Shaping a minibinder against an SCP2 sterol-binding domain

A helical methionine, met by three side chains of the starting binder, is the most distinctive residue of this site. It lies in a methionine-rich patch beside a strand on the target, an SCP2 sterol-binding domain-containing protein from Candidatus Methanoliparales. All structures and effects described here are model predictions, untested by experiment.

The target sequence: MAEAKDLIEKLVEEGNKVDAAKAALKGFAGKVIGFELEGEDPKTMGIKVADDGSGTFVEGDIGATVFTIVADGEYWVKVMKGEEDVMKGFMSKKYSIKGNMMQATKLQSLFKIIKL

The starting minibinder, 78 residues long: SPEQKYLYIIINKEDADNPLYELEVEGKEVTDEQLEEAEEAARKKKDELVDAGEDAEDLFLLFGEVDDDGEPTWTAVN

Backbone model:
């Protein structure tokens, strides 16, 4: 089973090739989407979003984020593969969110566009 | 030991940056009973907001544990 870090890197790579994925991320232009994932090394990583909605994978000291997903890495793999809905998982207490939690729901659109 | 700080907030998903309600619980030894009382108060407030016309499907009651830098980590309250 792929590690969550590998899937986030793949999400960024594939998303940069797809106009709909970049459109889904444009609302985060100039900002970082963060992840703190138990079981990963380093735990802290993110997606830095450019003005056109393209992303760059970053890890370690990622700076300030719009929101940060705080989850077990194995759980987040399921979310990224579409096996769990972002909002439903949060409401079921499967993970927590630092920062603007409502913006995190927009990740579901990206996961539907880029099938991992 | 350092001060503990917890939040109960109610947000409308359409305007999440402006909570409709915020209740803070803080102290050096915050007890489960203190948090249960705060949660009950927040649930009553949510019911009042719905009775006053808020759409229940838009309202989220959230629990936040506030770190030393003042940033909360949110979980849902059912």
């Amino acid at each position: 089973m792929a590690e969550a870090k590998d899937l986030i890197e793949k999400l960024v790579e594939e998303g940069n090739k797809v106009d709909a994925a970049k459109a889904a991320l444009k609302g985060f232009a100039g900002k970082v989407i963060g992840f703190e994932l138990e079981g990963e090394d380093p735990k802290t990583m993110g997606i830095k979003v450019a003005d056109d909605g393209s992303g760059t994978f970053v890890e370690g000291d990622i700076g300030a984020t719009v929101f940060t997903i705080v989850a077990d890495g194995e759980y987040w793999v399921k979310v990224m593969k579409g096996e769990e809905d972002v909002m439903k998982g949060f409401m079921s207490k499967k993970y927590s969110i630092k920062g603007n939690m409502m913006q995190a729901t927009k990740l579901q659109s990206l996961f539907k566009i880029i099938k991992l | 030991s350092p001060e503990q700080k917890y939040l109960y907030i109610i947000i409308n998903k359409e305007d999440a940056d402006n909570p409709l309600y915020e209740l803070e619980v803080e102290g050096k030894e915050v007890t489960d009973e203190q948090l249960e009382e705060a949660e009950e108060a927040a649930r009553k407030k949510k019911d009042e907001l719905v009775d006053a016309g808020e759409d229940a499907e838009d309202l989220f009651l959230l629990f936040g544990e506030v770190d030393d830098d003042g940033e909360p980590t949110w979980t849902a309250v059912n």

That methionine is the target's Met102, and its binder partners are Ile11 in the first strand and Lys13 and Ala16 in the following loop, joined from the third strand by Phe60, which also reaches target Met87 and Met91. Binder Leu62 rests against target Phe90 and Met101. Along the binder's fourth strand, Glu71 meets target Lys98, Trp74 hydrogen-bonds to the backbones of Ile97 and Gly99, Thr75 lies against Ser96, and Ala76 faces Phe90 and Met91.

Trial 1 changes the binder's Asp67 to Asn and Ala76 to Asp, and predicted affinity is far lower. Asp67, in the third strand, only grazes target Lys98, whereas Ala76 sits against Phe90 and Met91. The variant cannot be placed reliably on the target. A charge in that greasy spot is a plausible cause, but the two changes are not separated.

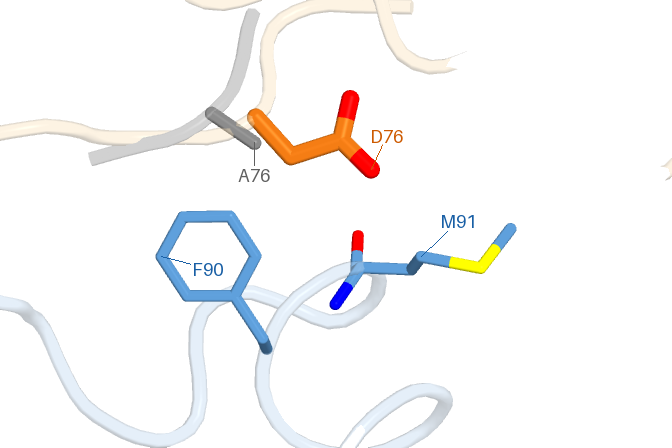
Ala76 to Asp, with the old side chain gray, the new one orange, and target Phe90 and Met91 blue. These views use one predicted model apiece and draw its polar contacts as dashes; the text follows the consensus of the predictions, so the two can differ.

Trial 2 changes Phe60 to Leu, which is expected to help. The ring touches three target methionines, while leucine keeps only Met91. Elsewhere, binder Asp17 and Glu71 gain salt bridges to target Lys106 and Lys98, and binder Asn78 reaches Met91. The smaller side chain may let the whole binder settle differently. This becomes the running best.

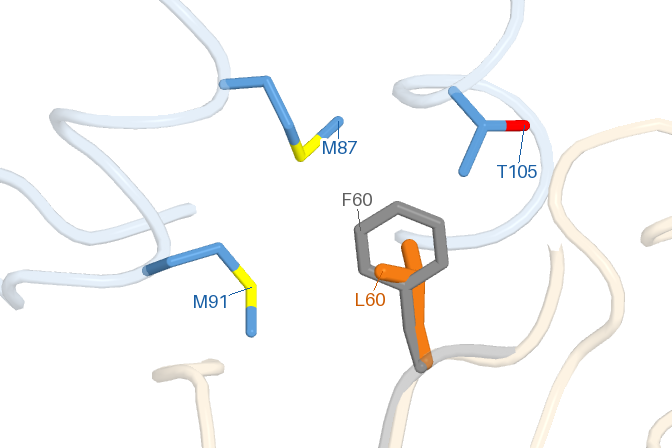
Phe60 to Leu near target Met87, Met91 and Thr105, with the old binder laid onto the new pose.

In trial 3, Ala76 to Val, the design is predicted to bind much more weakly. Alanine fits against target Phe90 and Met91, but with valine no dependable complex emerges. Since valine is also nonpolar, I suspect a shortage of room, which could apply to aspartate too.

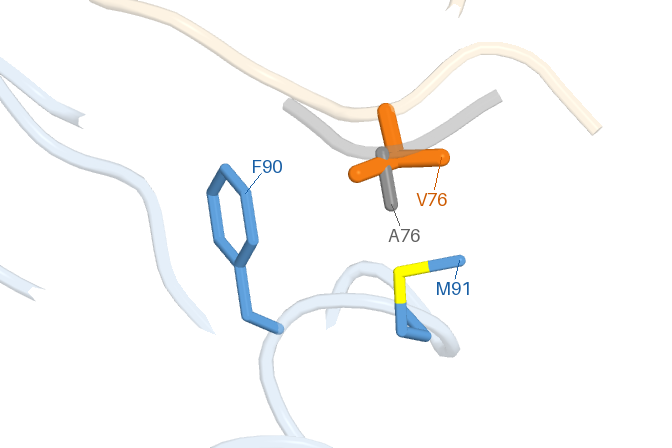
Ala76 to Val beside target Phe90 and Met91.

Trial 4 changes Asn78 to Leu at the binder's C-terminus, and predicted affinity is lower. Either side chain lies against target Met91, so the added hydrophobicity finds no new partner. The bridge from binder Glu71 to target Lys98 disappears, though that need not be the cause.

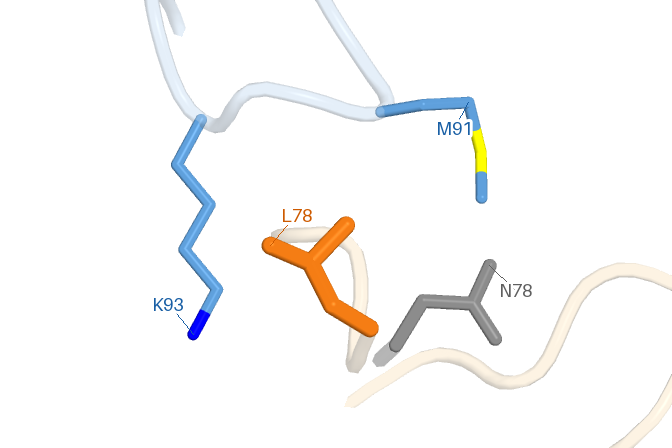
Asn78 to Leu with target Met91 and Lys93.

Trial 5, Ala16 to Phe, is expected to hurt greatly. The ring touches target Met102 just as alanine does, but binder Asp17 loses its bridge to Lys106 and binder Asn78 leaves Met91. Extra bulk in this loop may push the neighbouring aspartate out of position.

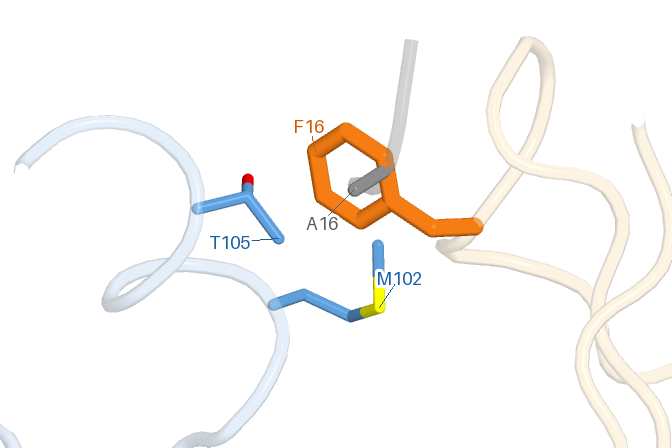
Ala16 to Phe near target Met102 and Thr105.

Trial 6 changes Leu61 to Ile in the third strand, and the design is predicted to bind more weakly. Neither residue makes lasting contact with the target, and the only loss is binder Asn78 against target Met91. The contacts do not really explain this result.

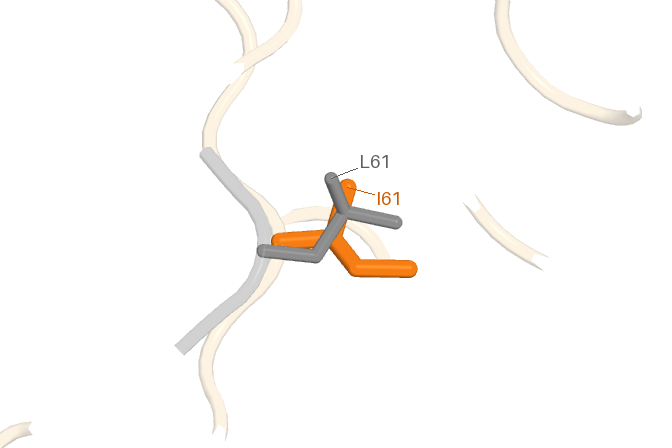
Leu61 to Ile, with no target residue near enough to draw.

Trial 7 combines Ile11 to Phe, Glu71 to Ala and Thr73 to Ser, and predicted affinity is much lower. Phe11 spreads from target Met102 onto Met101 and Thr105. Ala71 still touches target Lys98 but gives up the salt bridge and the contact with Gly99, while position 73 stays peripheral. The binder's Asp17 bridge and Asn78 contact also go. Those two losses echo Ala16 to Phe and suggest crowding by the ring, although no single change can be blamed.

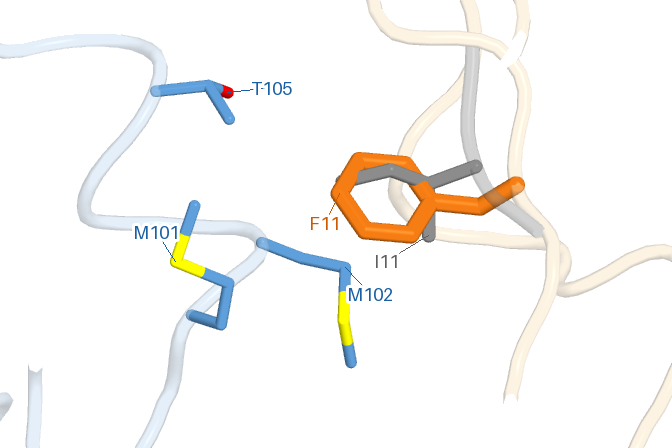
Ile11 to Phe among target Met101, Met102 and Thr105.

Trial 8 pairs Thr73 to Phe with Trp74 to Tyr, which is expected to hurt severely. In the running best, Thr73 merely brushes the target strand, while Trp74 pairs backbone to backbone with Ile97, hydrogen-bonds to the Gly99 backbone and leans on Met101. The variant has no trustworthy placement. Tyrosine may be a poor substitute for the indole, but the new phenylalanine could also contribute.

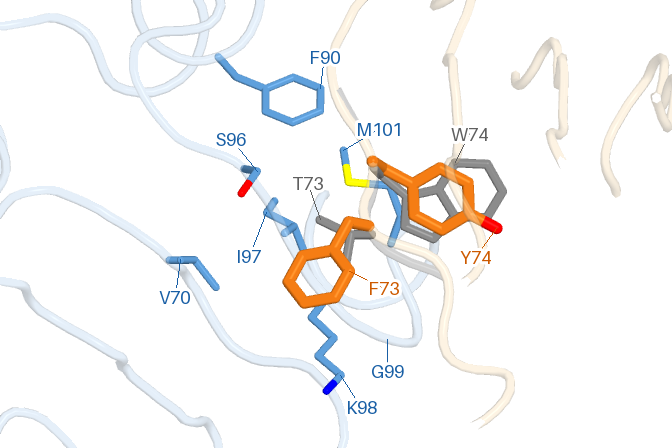
Trp74 to Tyr and Thr73 to Phe, with target residues including Phe90, Ile97, Lys98, Gly99 and Met101.

Trial 9 changes Lys13 to Tyr, leaving predicted affinity about the same. Both loop residues rest on target Thr105, so the lysine's charge seems dispensable. Binder Asn78 again leaves target Met91, which suggests that this contact matters little. The tyrosine is not kept.

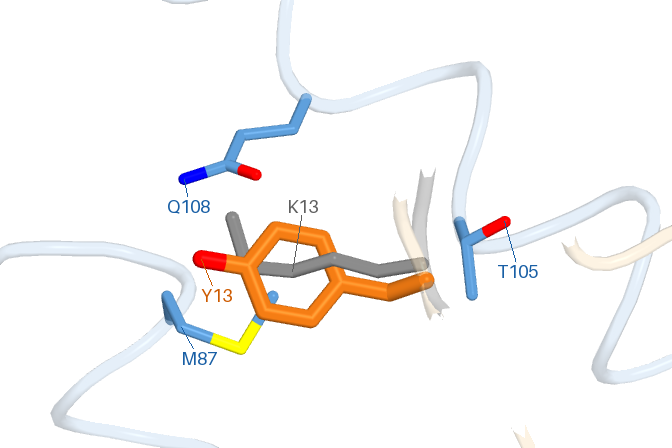
Lys13 to Tyr near target Met87, Thr105 and Gln108.

With Trp74 to Arg, in trial 10, the design is predicted to bind far more weakly. No reliable arrangement replaces the tryptophan's contacts with target Ile97, Gly99 and Met101. Arginine could in principle make the same backbone pairing, so the side chain is probably what counts: a broad, rigid indole suits a methionine better than a flexible, charged chain does.

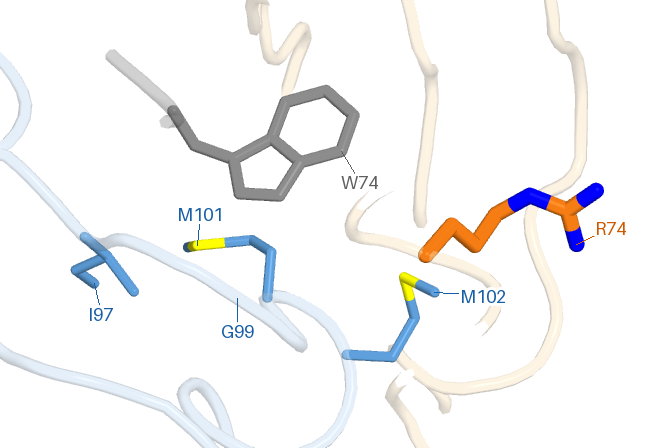
Trp74 to Arg, laid onto the earlier design's pose, with target Ile97, Gly99, Met101 and Met102.

Trial 11 changes Glu71 to Ile, and predicted affinity is higher. Isoleucine stays against target Lys98 while giving up the salt bridge and the Gly99 contact. Branched at its beta carbon, it favours a strand and can lie along the hydrocarbon part of a lysine, which may be worth more than an exposed ion pair. It joins Leu60 in the running best.

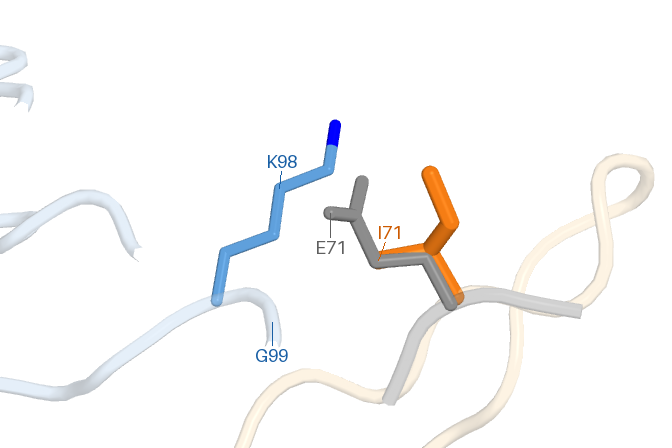
Glu71 to Ile beside target Lys98 and Gly99.

Trial 12 brings Arg43 to Lys and Thr75 to Ile, together expected to make little difference. Position 43, in the binder's helix, has no stable target contact either way. Thr75 rests on target Ser96, whereas isoleucine only skims Phe90, Lys93 and Ser96. Neither change is carried forward from here.

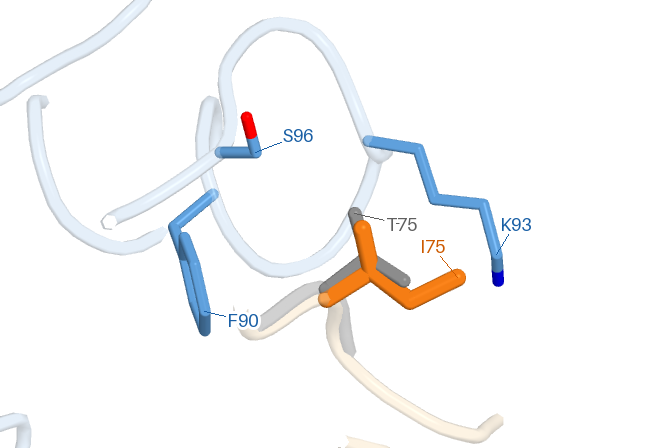
Thr75 to Ile with target Phe90, Lys93 and Ser96.

Trial 13 changes Lys13 to Leu and Asn18 to Lys, and the design is predicted to bind more tightly. Lys13 by now hardly reaches target Thr105, while leucine settles against Met87, and binder Ala16 comes off Met102. Position 18, in the same loop, has no lasting target contact before or after. The nonpolar pairing of leucine and methionine is the more visible explanation, but neither change is isolated. Both enter the running best.

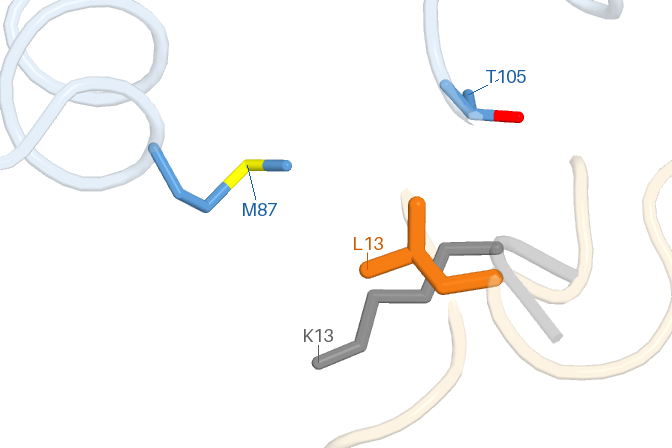
Lys13 to Leu near target Met87 and Thr105.

Trial 14, Pro72 to Asp in the fourth strand, is expected to hurt. The backbone hydrogen bond to target Gly99 survives, and binder Thr73 gains contact with Lys98, but a salt bridge that binder Asp67 now makes with that lysine is lost. Proline may hold the backbone in a useful shape that aspartate does not.

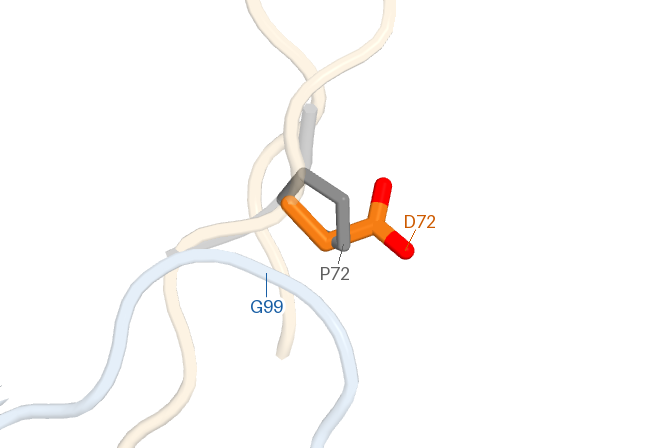
Pro72 to Asp beside target Gly99.

In trial 15, Ile11 to Leu, predicted affinity is essentially unchanged. Isoleucine at this stage only grazes target Met101, Met102 and Thr105. Leucine sits more fully on both methionines, and binder Leu13 gains Thr105. Closer contact alone is apparently not enough, and the running best stands.

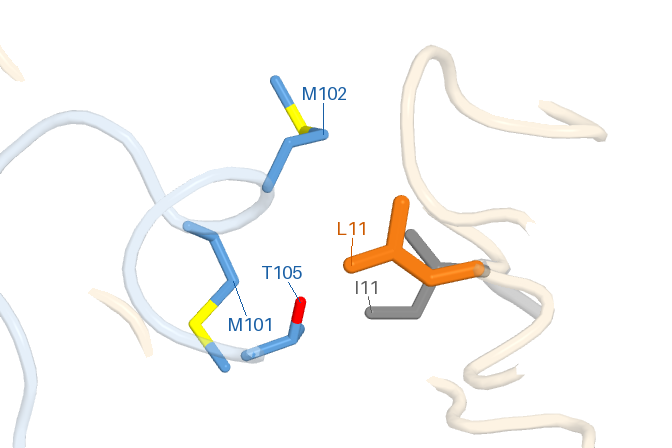
Ile11 to Leu among target Met101, Met102 and Thr105.

Trial 16 combines Ile11 to Leu, Leu62 to Ala and Thr75 to Ile, and the design is predicted to bind more tightly. Leu11 again engages target Met101 and Met102. Leu62 lies against target Phe90 and Met101, whereas alanine just brushes Phe90, and position 75 skims Phe90 and Ser96 either way. Binder Ile9 gains Met101 and Leu13 gains Thr105, while Leu60 leaves Met91 and the Asp67 bridge goes. Since the changes at 11 and 75 appear in neutral trials, trimming position 62 may make room for the first strand, but it is never tested alone. All three are kept.

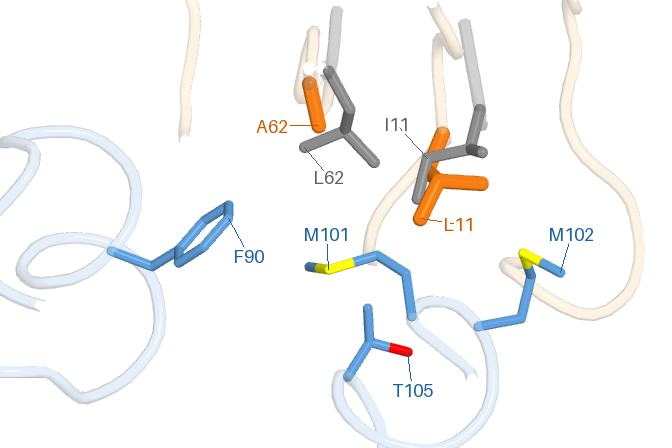
Ile11 to Leu and Leu62 to Ala with target Phe90, Met101, Met102 and Thr105.

That design is the overall best, with predicted affinity far above the start and a confidently modelled interface. Its new residues are Leu11, Leu13, Lys18, Leu60, Ala62, Ile71 and Ile75.

The final sequence: SPEQKYLYIILNLEDADKPLYELEVEGKEVTDEQLEEAEEAARKKKDELVDAGEDAEDLLLAFGEVDDDGIPTWIAVN

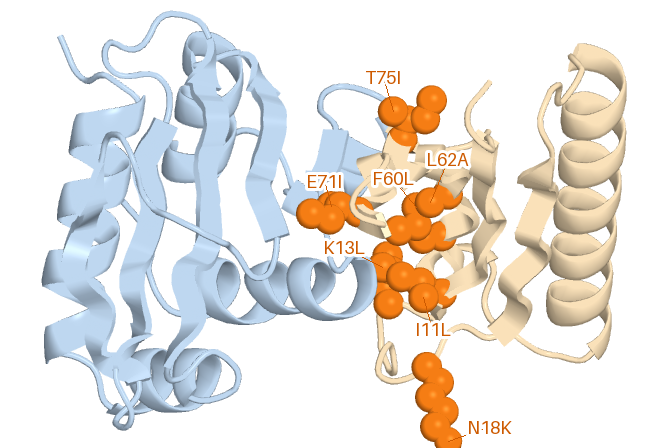
The whole final complex, with the target pale blue, the binder pale orange, and side chains that differ from the start as orange spheres.

The predictions favour a binder that pairs a strand with the target's backbone and covers the neighbouring methionines with moderately sized aliphatic side chains. Binder Pro72 and Trp74 supply the hydrogen bonds to target Gly99 and Ile97, with the tryptophan also resting on Met101. On either side, position 71 prefers isoleucine to glutamate against target Lys98, and position 76 does best as a small alanine against Phe90 and Met91.

Over the hydrophobic patch, binder Ile9, Leu11 and Pro19 cover target Met101 and Met102, Leu13 meets Met87 and Thr105, and Leu60 ends up on Phe90, with alanine at 62 in the best combination. In the loop, Ala16 stays small against target Thr105, beside the bridge from Asp17 to target Lys106. The models argue against replacing the binder's Trp74 or Pro72, enlarging Ala76, and putting phenylalanine at 16, 60 or possibly 11. They also disfavour isoleucine at 61 and leucine at 78, so even on this greasy surface, fit appears to matter more than hydrophobicity alone.